# Shaping a minibinder against a Rhodococcus hydrolase

A phenylalanine sits on a helix of this Rhodococcus hydrolase, with acidic residues close by and a methionine and a leucine on a neighbouring helix. We follow a 63-residue helical minibinder as it is mutated against this surface.

Target sequence: MLMPPILSDMANDSGPPELVLFDLGGVLCRFEPDRRAAELAAAIGVTEDEIHALVFASGFDQECDLGIHSETAILERFRRLGFPGDRDELRRAWAKAFIPDRAVIDLAIALRSEGVVVATLSDNGPVLLAAIESVVTPSAIDEHVFSCMLGATKPDPAAFLAALEFLDARPQQTFFVDDNPVNVLSARRLGILAEQANKAADVGSALRSVGLLQTH

Starting binder: MNIEDVLTPEEIENHFRVVREGLAAGLSDPEIFFALRNFSFSRGHKSVRLVLAVFKTARKKYP

Predicted starting complex, target first:
Amino acid sequence: MLMPPILSDMANDSGPPELVLFDLGGVLCRFEPDRRAAELAAAIGVTEDEIHALVFASGFDQECDLGIHSETAILERFRRLGFPGDRDELRRAWAKAFIPDRAVIDLAIALRSEGVVVATLSDNGPVLLAAIESVVTPSAIDEHVFSCMLGATKPDPAAFLAALEFLDARPQQTFFVDDNPVNVLSARRLGILAEQANKAADVGSALRSVGLLQTH
Amino acid sequence: MNIEDVLTPEEIENHFRVVREGLAAGLSDPEIFFALRNFSFSRGHKSVRLVLAVFKTARKKYP
């Protein structure tokens, strides 16, 4: 090869990614927000439409995703709405919106078995952060990075940059998988390898396209 | 970022105590980080970059 040594060294340094970042809803899990709304509505004694109006359409959930409210403050707000449960019951209600995709979870476990660091990058608040191990087995994920920790949500570049700093990762050694193409494009503009995917076969193909899971 | 340029030694120790207490309580690193962010913000230090620097320093000291 007539390439200068620096380019050859860069090609060698461009081996498979060392970190995979998964979106939660739409990738690791199916996102079913109506299940959470139904649980909260039943517990409080209101309609699901009222839950939507008071919590989601009001922008309160977005504030939680930005880390504006502590978990204690969130529980207190739900207590004022008539929620009779404790912190663990609120966590369970929040977790109900996420149904793990076993096939994608198995890909995450396989990545870890090959020495790849696997993390989530999710727009979520502190209630789910405290409950995430009840949704995604700890054996699948090295670290969960949620927007509430960062004070920024995808596709804001600050969310990606802060997540990489938290994980001690470089953009060019990171592979990001998300079902939202706007998030994928934002990651790519920062030098992160990224693909849109939402089904296990598509996730597996994306991982293999960057040299991961070659024996699977 | 050098946390000594922004925080006094007493402030640094108080931030580190949040991390130690979270570890002793069995909290995950994300949970500890969120608790540290809330503590730091409540004391008027409203910089996520500062919180990251403190967290990384603390976790090196308390693995």

All structures and binding outcomes here come from computation, and none has been measured. Each variant is made from the best design so far and compared with it. The starting binder cannot be placed on the target with confidence.

## 1. Binder positions 31, 55 and 56

We begin with alanine in place of Glu31, methionine in place of Phe55 and glutamate in place of Lys56: predicted binding worsens. Neither design has a reliable position on the target, so contacts cannot explain the difference. The starting design stays.

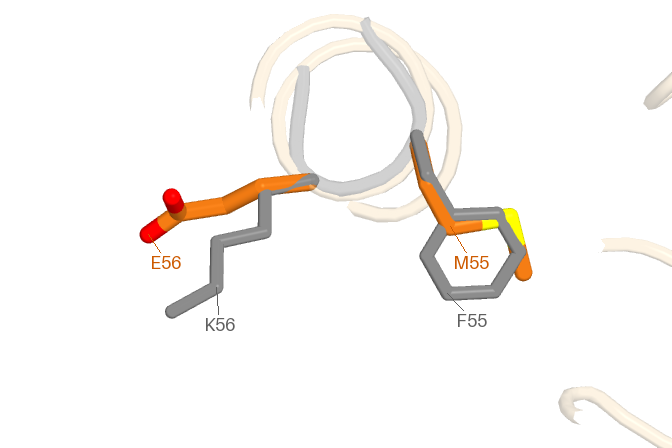
Glutamate for Lys56 and methionine for Phe55, with the old binder laid onto the new pose; close-ups show old side chains gray, new ones orange and target residues blue, though none is near enough here. These views use one predicted model apiece and draw its polar contacts as dashes; some don't hold up in repeat predictions, and the text doesn't count them.

## 2. Binder position 18

With glutamate in place of Val18, the modelled grip is tighter than before. The binder now settles into a definite pose, yet Glu18, on its first helix, makes no lasting contact with the target. The effect is presumably indirect. This mutation is carried forward.

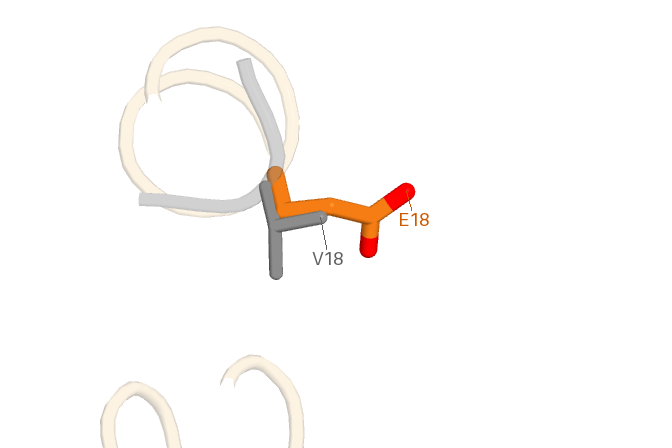
Glutamate for Val18, with no target residue near enough to draw.

## 3. Binder positions 30, 49 and 55

For threonine in place of Pro30, tyrosine in place of Arg49 and serine in place of Phe55, the prediction is a large loss of affinity. Pro30, on the binder's second helix, had rested against the target's Leu129, Glu143, His144 and Met149. On the third helix, Arg49 had formed a salt bridge with target Glu165, and Phe55 had lain against target Phe166. The pose is now uncertain, and no single mutation can be blamed. We discard all three.

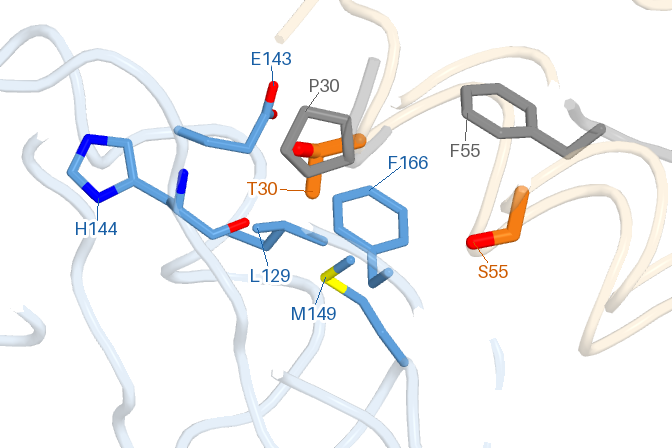
Threonine for Pro30 and serine for Phe55, laid onto the earlier pose beside target Leu129, Glu143, His144, Met149 and Phe166.

## 4. Binder position 37

Next comes tyrosine in place of Arg37: predicted binding worsens sharply. The arginine, on the second helix, had hydrogen-bonded to the backbone of target Gly67 and packed against that residue and Met149. With tyrosine, no dependable pose remains. Its long, rigid side chain may be unable to present a hydrogen-bond donor at the right spot. Arg37 stays.

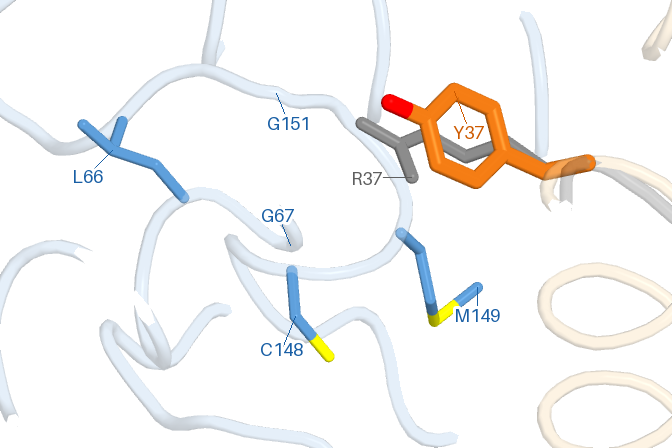
Tyrosine for Arg37, laid onto the earlier pose near target Leu66, Gly67, Cys148 and Met149.

## 5. Binder position 53

With glutamate in place of Ala53, the computed grip is much looser. The alanine, on the third helix, had no persistent target contact, yet the variant loses its pose. Repulsion from the target's nearby Glu165 is a possible cause, though no contact demonstrates it. Ala53 stays.

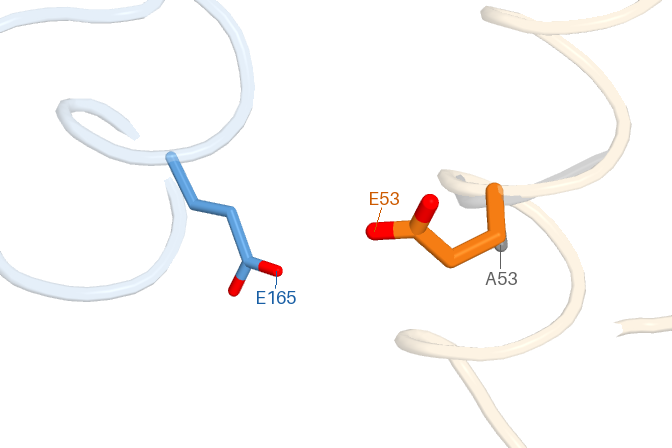
Glutamate for Ala53, laid onto the earlier pose near target Glu165.

## 6. Binder positions 41 and 49

For glutamine in place of Phe41 and leucine in place of Arg49, the prediction is a gain of affinity. Neither new side chain touches the target steadily, and Arg49's salt bridge to target Glu165 disappears.

The gains lie elsewhere. Binder Lys56 takes over the pairing with Glu165, Phe34 reaches target Met149, and Arg37 bonds to the backbone of target Cys148. Meanwhile binder Pro30 and Arg37 give up packing on target His144 and Gly67, respectively. The benefit may come from this resettling, and both mutations are kept.

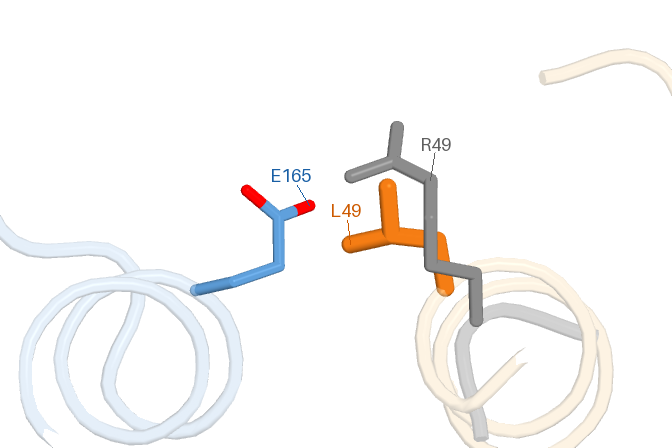
Leucine for Arg49, near target Glu165.

## 7. Binder positions 19, 37 and 38

Now consider tyrosine in place of Val19, histidine in place of Arg37 and aspartate in place of Asn38: predicted binding improves greatly, and the pose shifts. Position 19 makes no steady contact before or after. Arg37 had bonded to the backbone of target Leu66, Gly67, Cys148 and Met149, whereas histidine keeps only the Gly67 bond. Asn38 had merely grazed Gly67, but aspartate hydrogen-bonds to target Ser70.

In the shifted pose, binder Glu31 forms a salt bridge with target Arg91, and the backbone of binder Met1 bonds to target Glu165. Binder Pro30 trades target Glu143 and Met149 for Ala130, and binder Asp29 moves clear of Glu143's like charge. Short polar side chains plausibly suit the target's loop, but credit cannot be divided. All three mutations are carried forward.

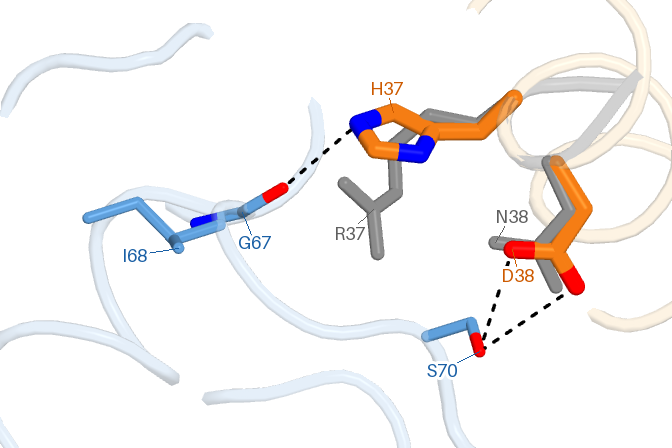
Histidine for Arg37 and aspartate for Asn38 beside target Gly67, Ile68 and Ser70, with the old binder laid onto the new pose.

## 8. Binder positions 49, 55 and 56

With glutamine in place of Leu49, isoleucine in place of Phe55 and arginine in place of Lys56, the modelled grip is far looser. Leu49 had by now come to rest on target Leu150, and Phe55 on target Phe166. Lys56 had also lain along Phe166, bonding to the target's Glu165 backbone and pairing with its Asp168. No reliable pose survives. Making a greasy contact polar could be costly, but the other mutations may matter as much. None is kept.

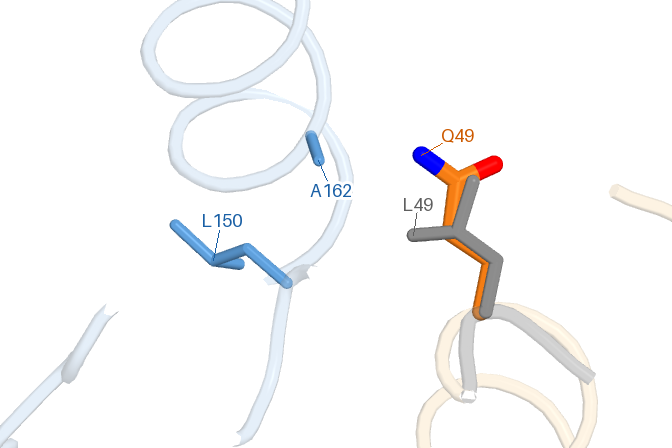
Glutamine for Leu49, laid onto the earlier pose near target Leu150 and Ala162.

## 9. Binder position 55

For serine in place of Phe55 alone, the prediction is a large loss of affinity. The binder's ring had packed against target Phe166, and without it the pose becomes uncertain. Serine is probably too small and polar to cover that aromatic surface. This mutation could by itself account for variant 3's result. Phe55 stays.

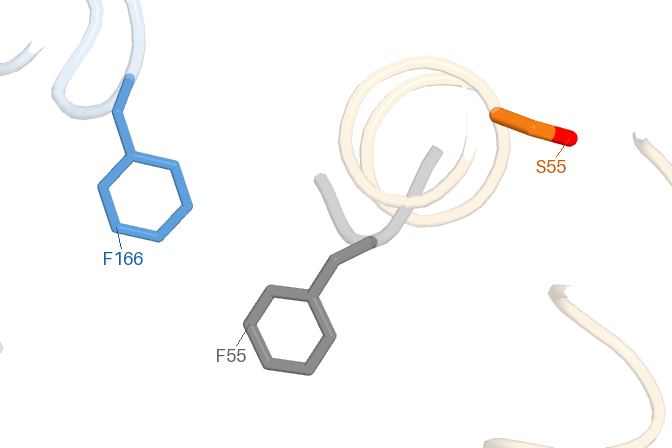
Serine for Phe55, laid onto the earlier pose beside target Phe166.

## 10. Binder positions 31 and 59

Here we have arginine in place of Glu31 and glutamate in place of Arg59: predicted binding worsens sharply. Glu31 had paired with target Arg91, and Arg59 with target Glu143. In the old pose, each reversal would turn attraction into repulsion, which may be why the variant finds no firm position. The effects cannot be separated, and both mutations are dropped.

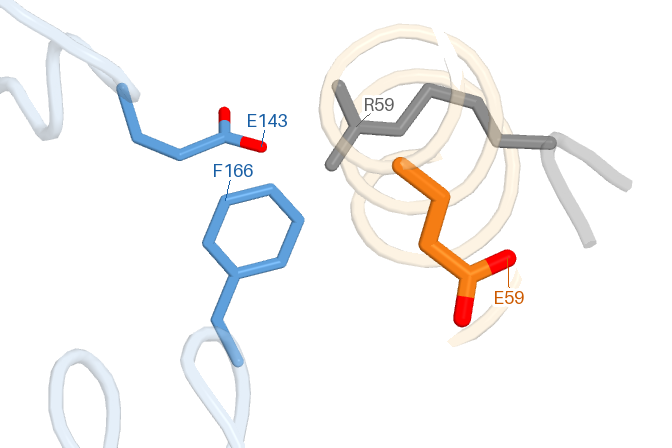
Glutamate for Arg59, laid onto the earlier pose near target Glu143 and Phe166.

## 11. Binder positions 48 and 52

With alanine in place of both Val48 and Leu52, the computed grip is much looser. Val48 had covered target Met149 and Leu150, while alanine reaches only Met149. Leu52 had packed against target Met149 and Phe166, which alanine hardly brushes. The binder still docks, but its third helix apparently needs more bulk to fill this hydrophobic patch. The original pair stays.

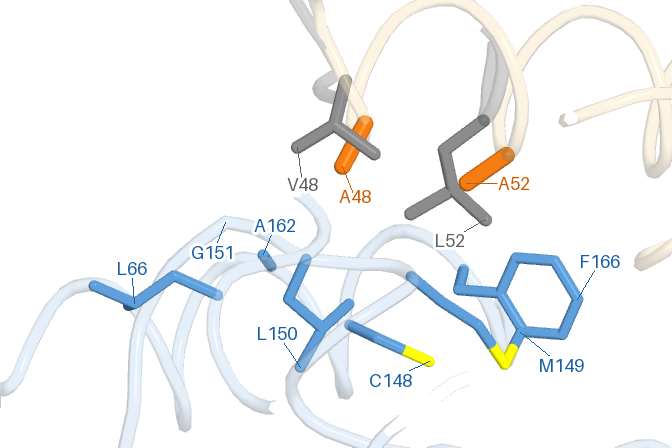
Alanines for Val48 and Leu52, facing target Met149, Leu150 and Phe166.

## 12. Binder position 34

For valine in place of Phe34, the prediction is a gain of affinity. The ring had touched target Ser70, Pro126 and Cys148. Valine keeps Pro126 and instead meets Glu71, Leu129 and Ala130.

Its neighbours adjust too: binder Pro30 moves from target Ala130 to Ile132, Glu31 picks up Ala130, and Phe33 reaches Leu129. A smaller side chain seems to let the second helix nestle closer, outweighing the loss of binder Met1's bond to target Glu165 and binder Lys60's salt bridge to target Asp168. Val34 is carried forward.

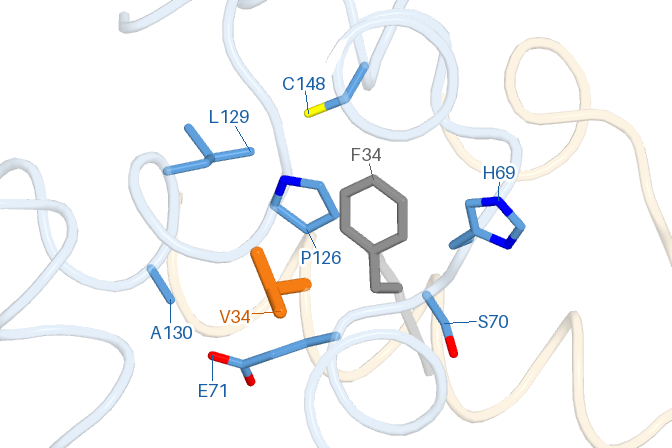
Valine for Phe34, among target Ser70, Glu71, Pro126, Leu129, Ala130 and Cys148.

## 13. Binder positions 1, 52 and 56

We turn to tyrosine in place of Met1, tryptophan in place of Leu52 and aspartate in place of Lys56: predicted binding worsens greatly. Position 1 loses a faint touch on target Glu165. Tryptophan keeps target Phe166 but exchanges Met149 for Leu150, and binder Phe33 leaves target Leu129. Aspartate loses all the lysine's contacts with target Glu165, Phe166 and Asp168. A short acid beside this acidic rim is the likeliest cause, though it is not tested alone. Nothing is kept.

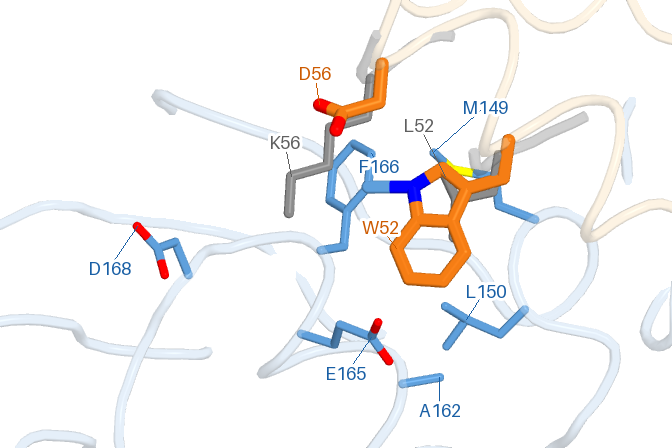
Tryptophan for Leu52 and aspartate for Lys56, near target Met149, Leu150, Glu165, Phe166 and Asp168.

## 14. Binder positions 41 and 52

With phenylalanine in place of Gln41 and tryptophan in place of Leu52, the modelled grip is about as tight as before. Gln41 had come to hydrogen-bond with target Ser70 and the backbone of Ile68 and Ser70; phenylalanine only leans on Ser70. Tryptophan spans target Met149, Leu150 and Phe166, while binder Val48 and Leu49 lose Leu150.

Binder Lys56 gains a salt bridge to target Glu165, but binder Glu31 loses target Arg91, and binder Asp29 nears target Glu143. Gains and losses may cancel. Tolerance of tryptophan here strengthens the suspicion of Asp56 in variant 13. The best design so far stands.

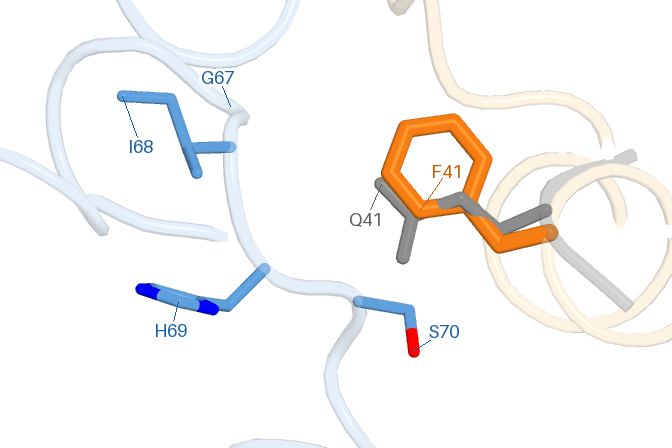
Phenylalanine for Gln41, beside target Gly67, Ile68, His69 and Ser70.

## 15. Binder position 55

For leucine in place of Phe55, the prediction is essentially no change in affinity. Leucine also packs against target Phe166, and binder Val48 adds a contact with target Cys148. Set beside the serine result, this suggests that hydrophobic bulk matters more than aromaticity. With no clear gain, Phe55 stays.

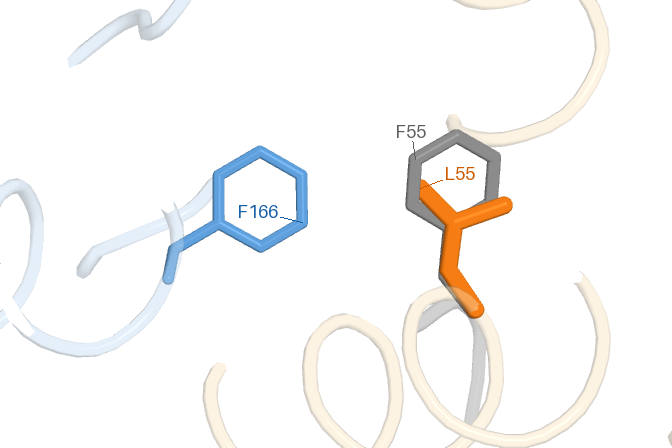
Leucine for Phe55, beside target Phe166.

## 16. Binder positions 31 and 34

Next are asparagine in place of Glu31 and leucine in place of Val34: predicted binding holds. Asparagine replaces the salt bridge to target Arg91 with a hydrogen bond, and bonds to the backbone of target Ala130 while still packing there. Leucine retains target Pro126, Leu129 and Ala130, but not Glu71.

Binder Phe33 loses target Leu129, and binder Asp29 approaches target Glu143. Binder Asp38 loses both its backbone bond to target Glu71 and its closeness to that like charge. A neutral partner apparently suffices for Arg91, but neither mutation is adopted.

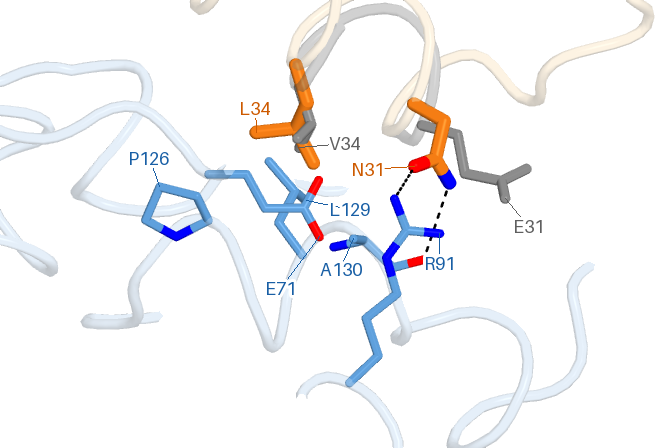
Asparagine for Glu31 and leucine for Val34, near target Glu71, Arg91, Pro126, Leu129 and Ala130.

## 17. Binder position 60

With glutamate in place of Lys60, the computed grip is neither appreciably tighter nor looser. The lysine had only skimmed target Asp168, and glutamate puts a like charge near it. At this edge of the interface, water probably screens the repulsion. Lys60 stays.

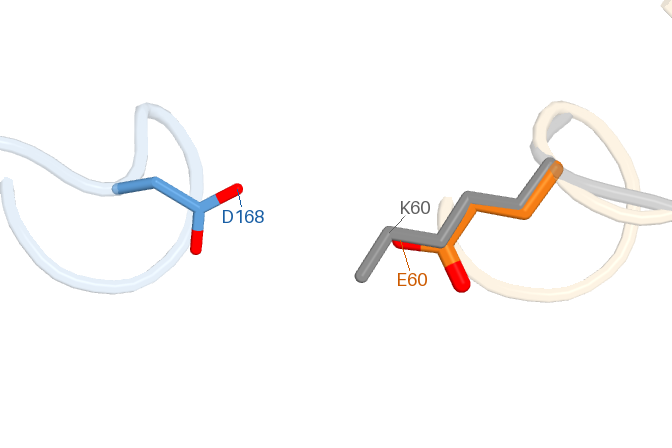
Glutamate for Lys60, near target Asp168.

## 18. Binder positions 41 and 52

For phenylalanine in place of Gln41 and arginine in place of Leu52, the prediction is little change in affinity. Phenylalanine again gives up the glutamine's hydrogen bonds and rests on target Ser70. Arginine packs against target Leu150 and Phe166 and bonds to the backbone of Met149 and Leu150. The surrounding contacts change as in variant 14. Arginine's long hydrocarbon stem may stand in for leucine while its tip finds polar partners. The variant is not adopted.

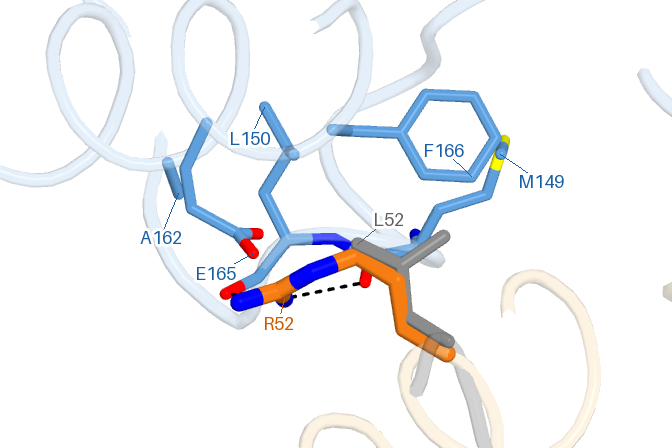
Arginine for Leu52, near target Met149, Leu150, Glu165 and Phe166.

## What this target wants

The best design overall is variant 12, which carries Glu18, Tyr19, Val34, His37, Asp38, Gln41 and Leu49. It has a confidently modelled interface and is predicted to bind far better than the start.

Final binder: MNIEDVLTPEEIENHFREYREGLAAGLSDPEIFVALHDFSQSRGHKSVLLVLAVFKTARKKYP

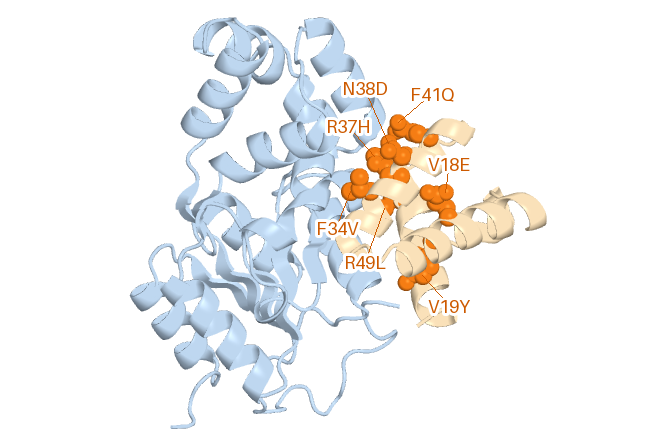
The final complex, with the target pale blue, the binder pale orange and side chains that differ from the start as orange spheres.

On the binder's third helix, the predictions favor hydrophobic cover for target Met149, Leu150 and Phe166, supplied by Val48, Leu49, Leu52 and Phe55. Position 55 accepts phenylalanine or leucine. Position 52 also tolerates tryptophan or arginine, at least alongside Phe41. Positive charges at 56 and 59 complement target Asp168 and Glu143, while the charge at 60 matters little.

On the second helix, they favor valine over phenylalanine at 34, joining Pro30 and Phe33 against target Leu129. Position 31 suits an acid or amide facing target Arg91. His37, Asp38 and Gln41 offer hydrogen bonds to the target stretch from Gly67 to Thr72, though those from Gln41 appear replaceable.

The clearest things to avoid are serine at 55, tyrosine at 37, glutamate at 53, and alanine at both 48 and 52. Charge reversals at 31, 56 and 59 also accompany predicted losses, although each appears only in combination with other mutations.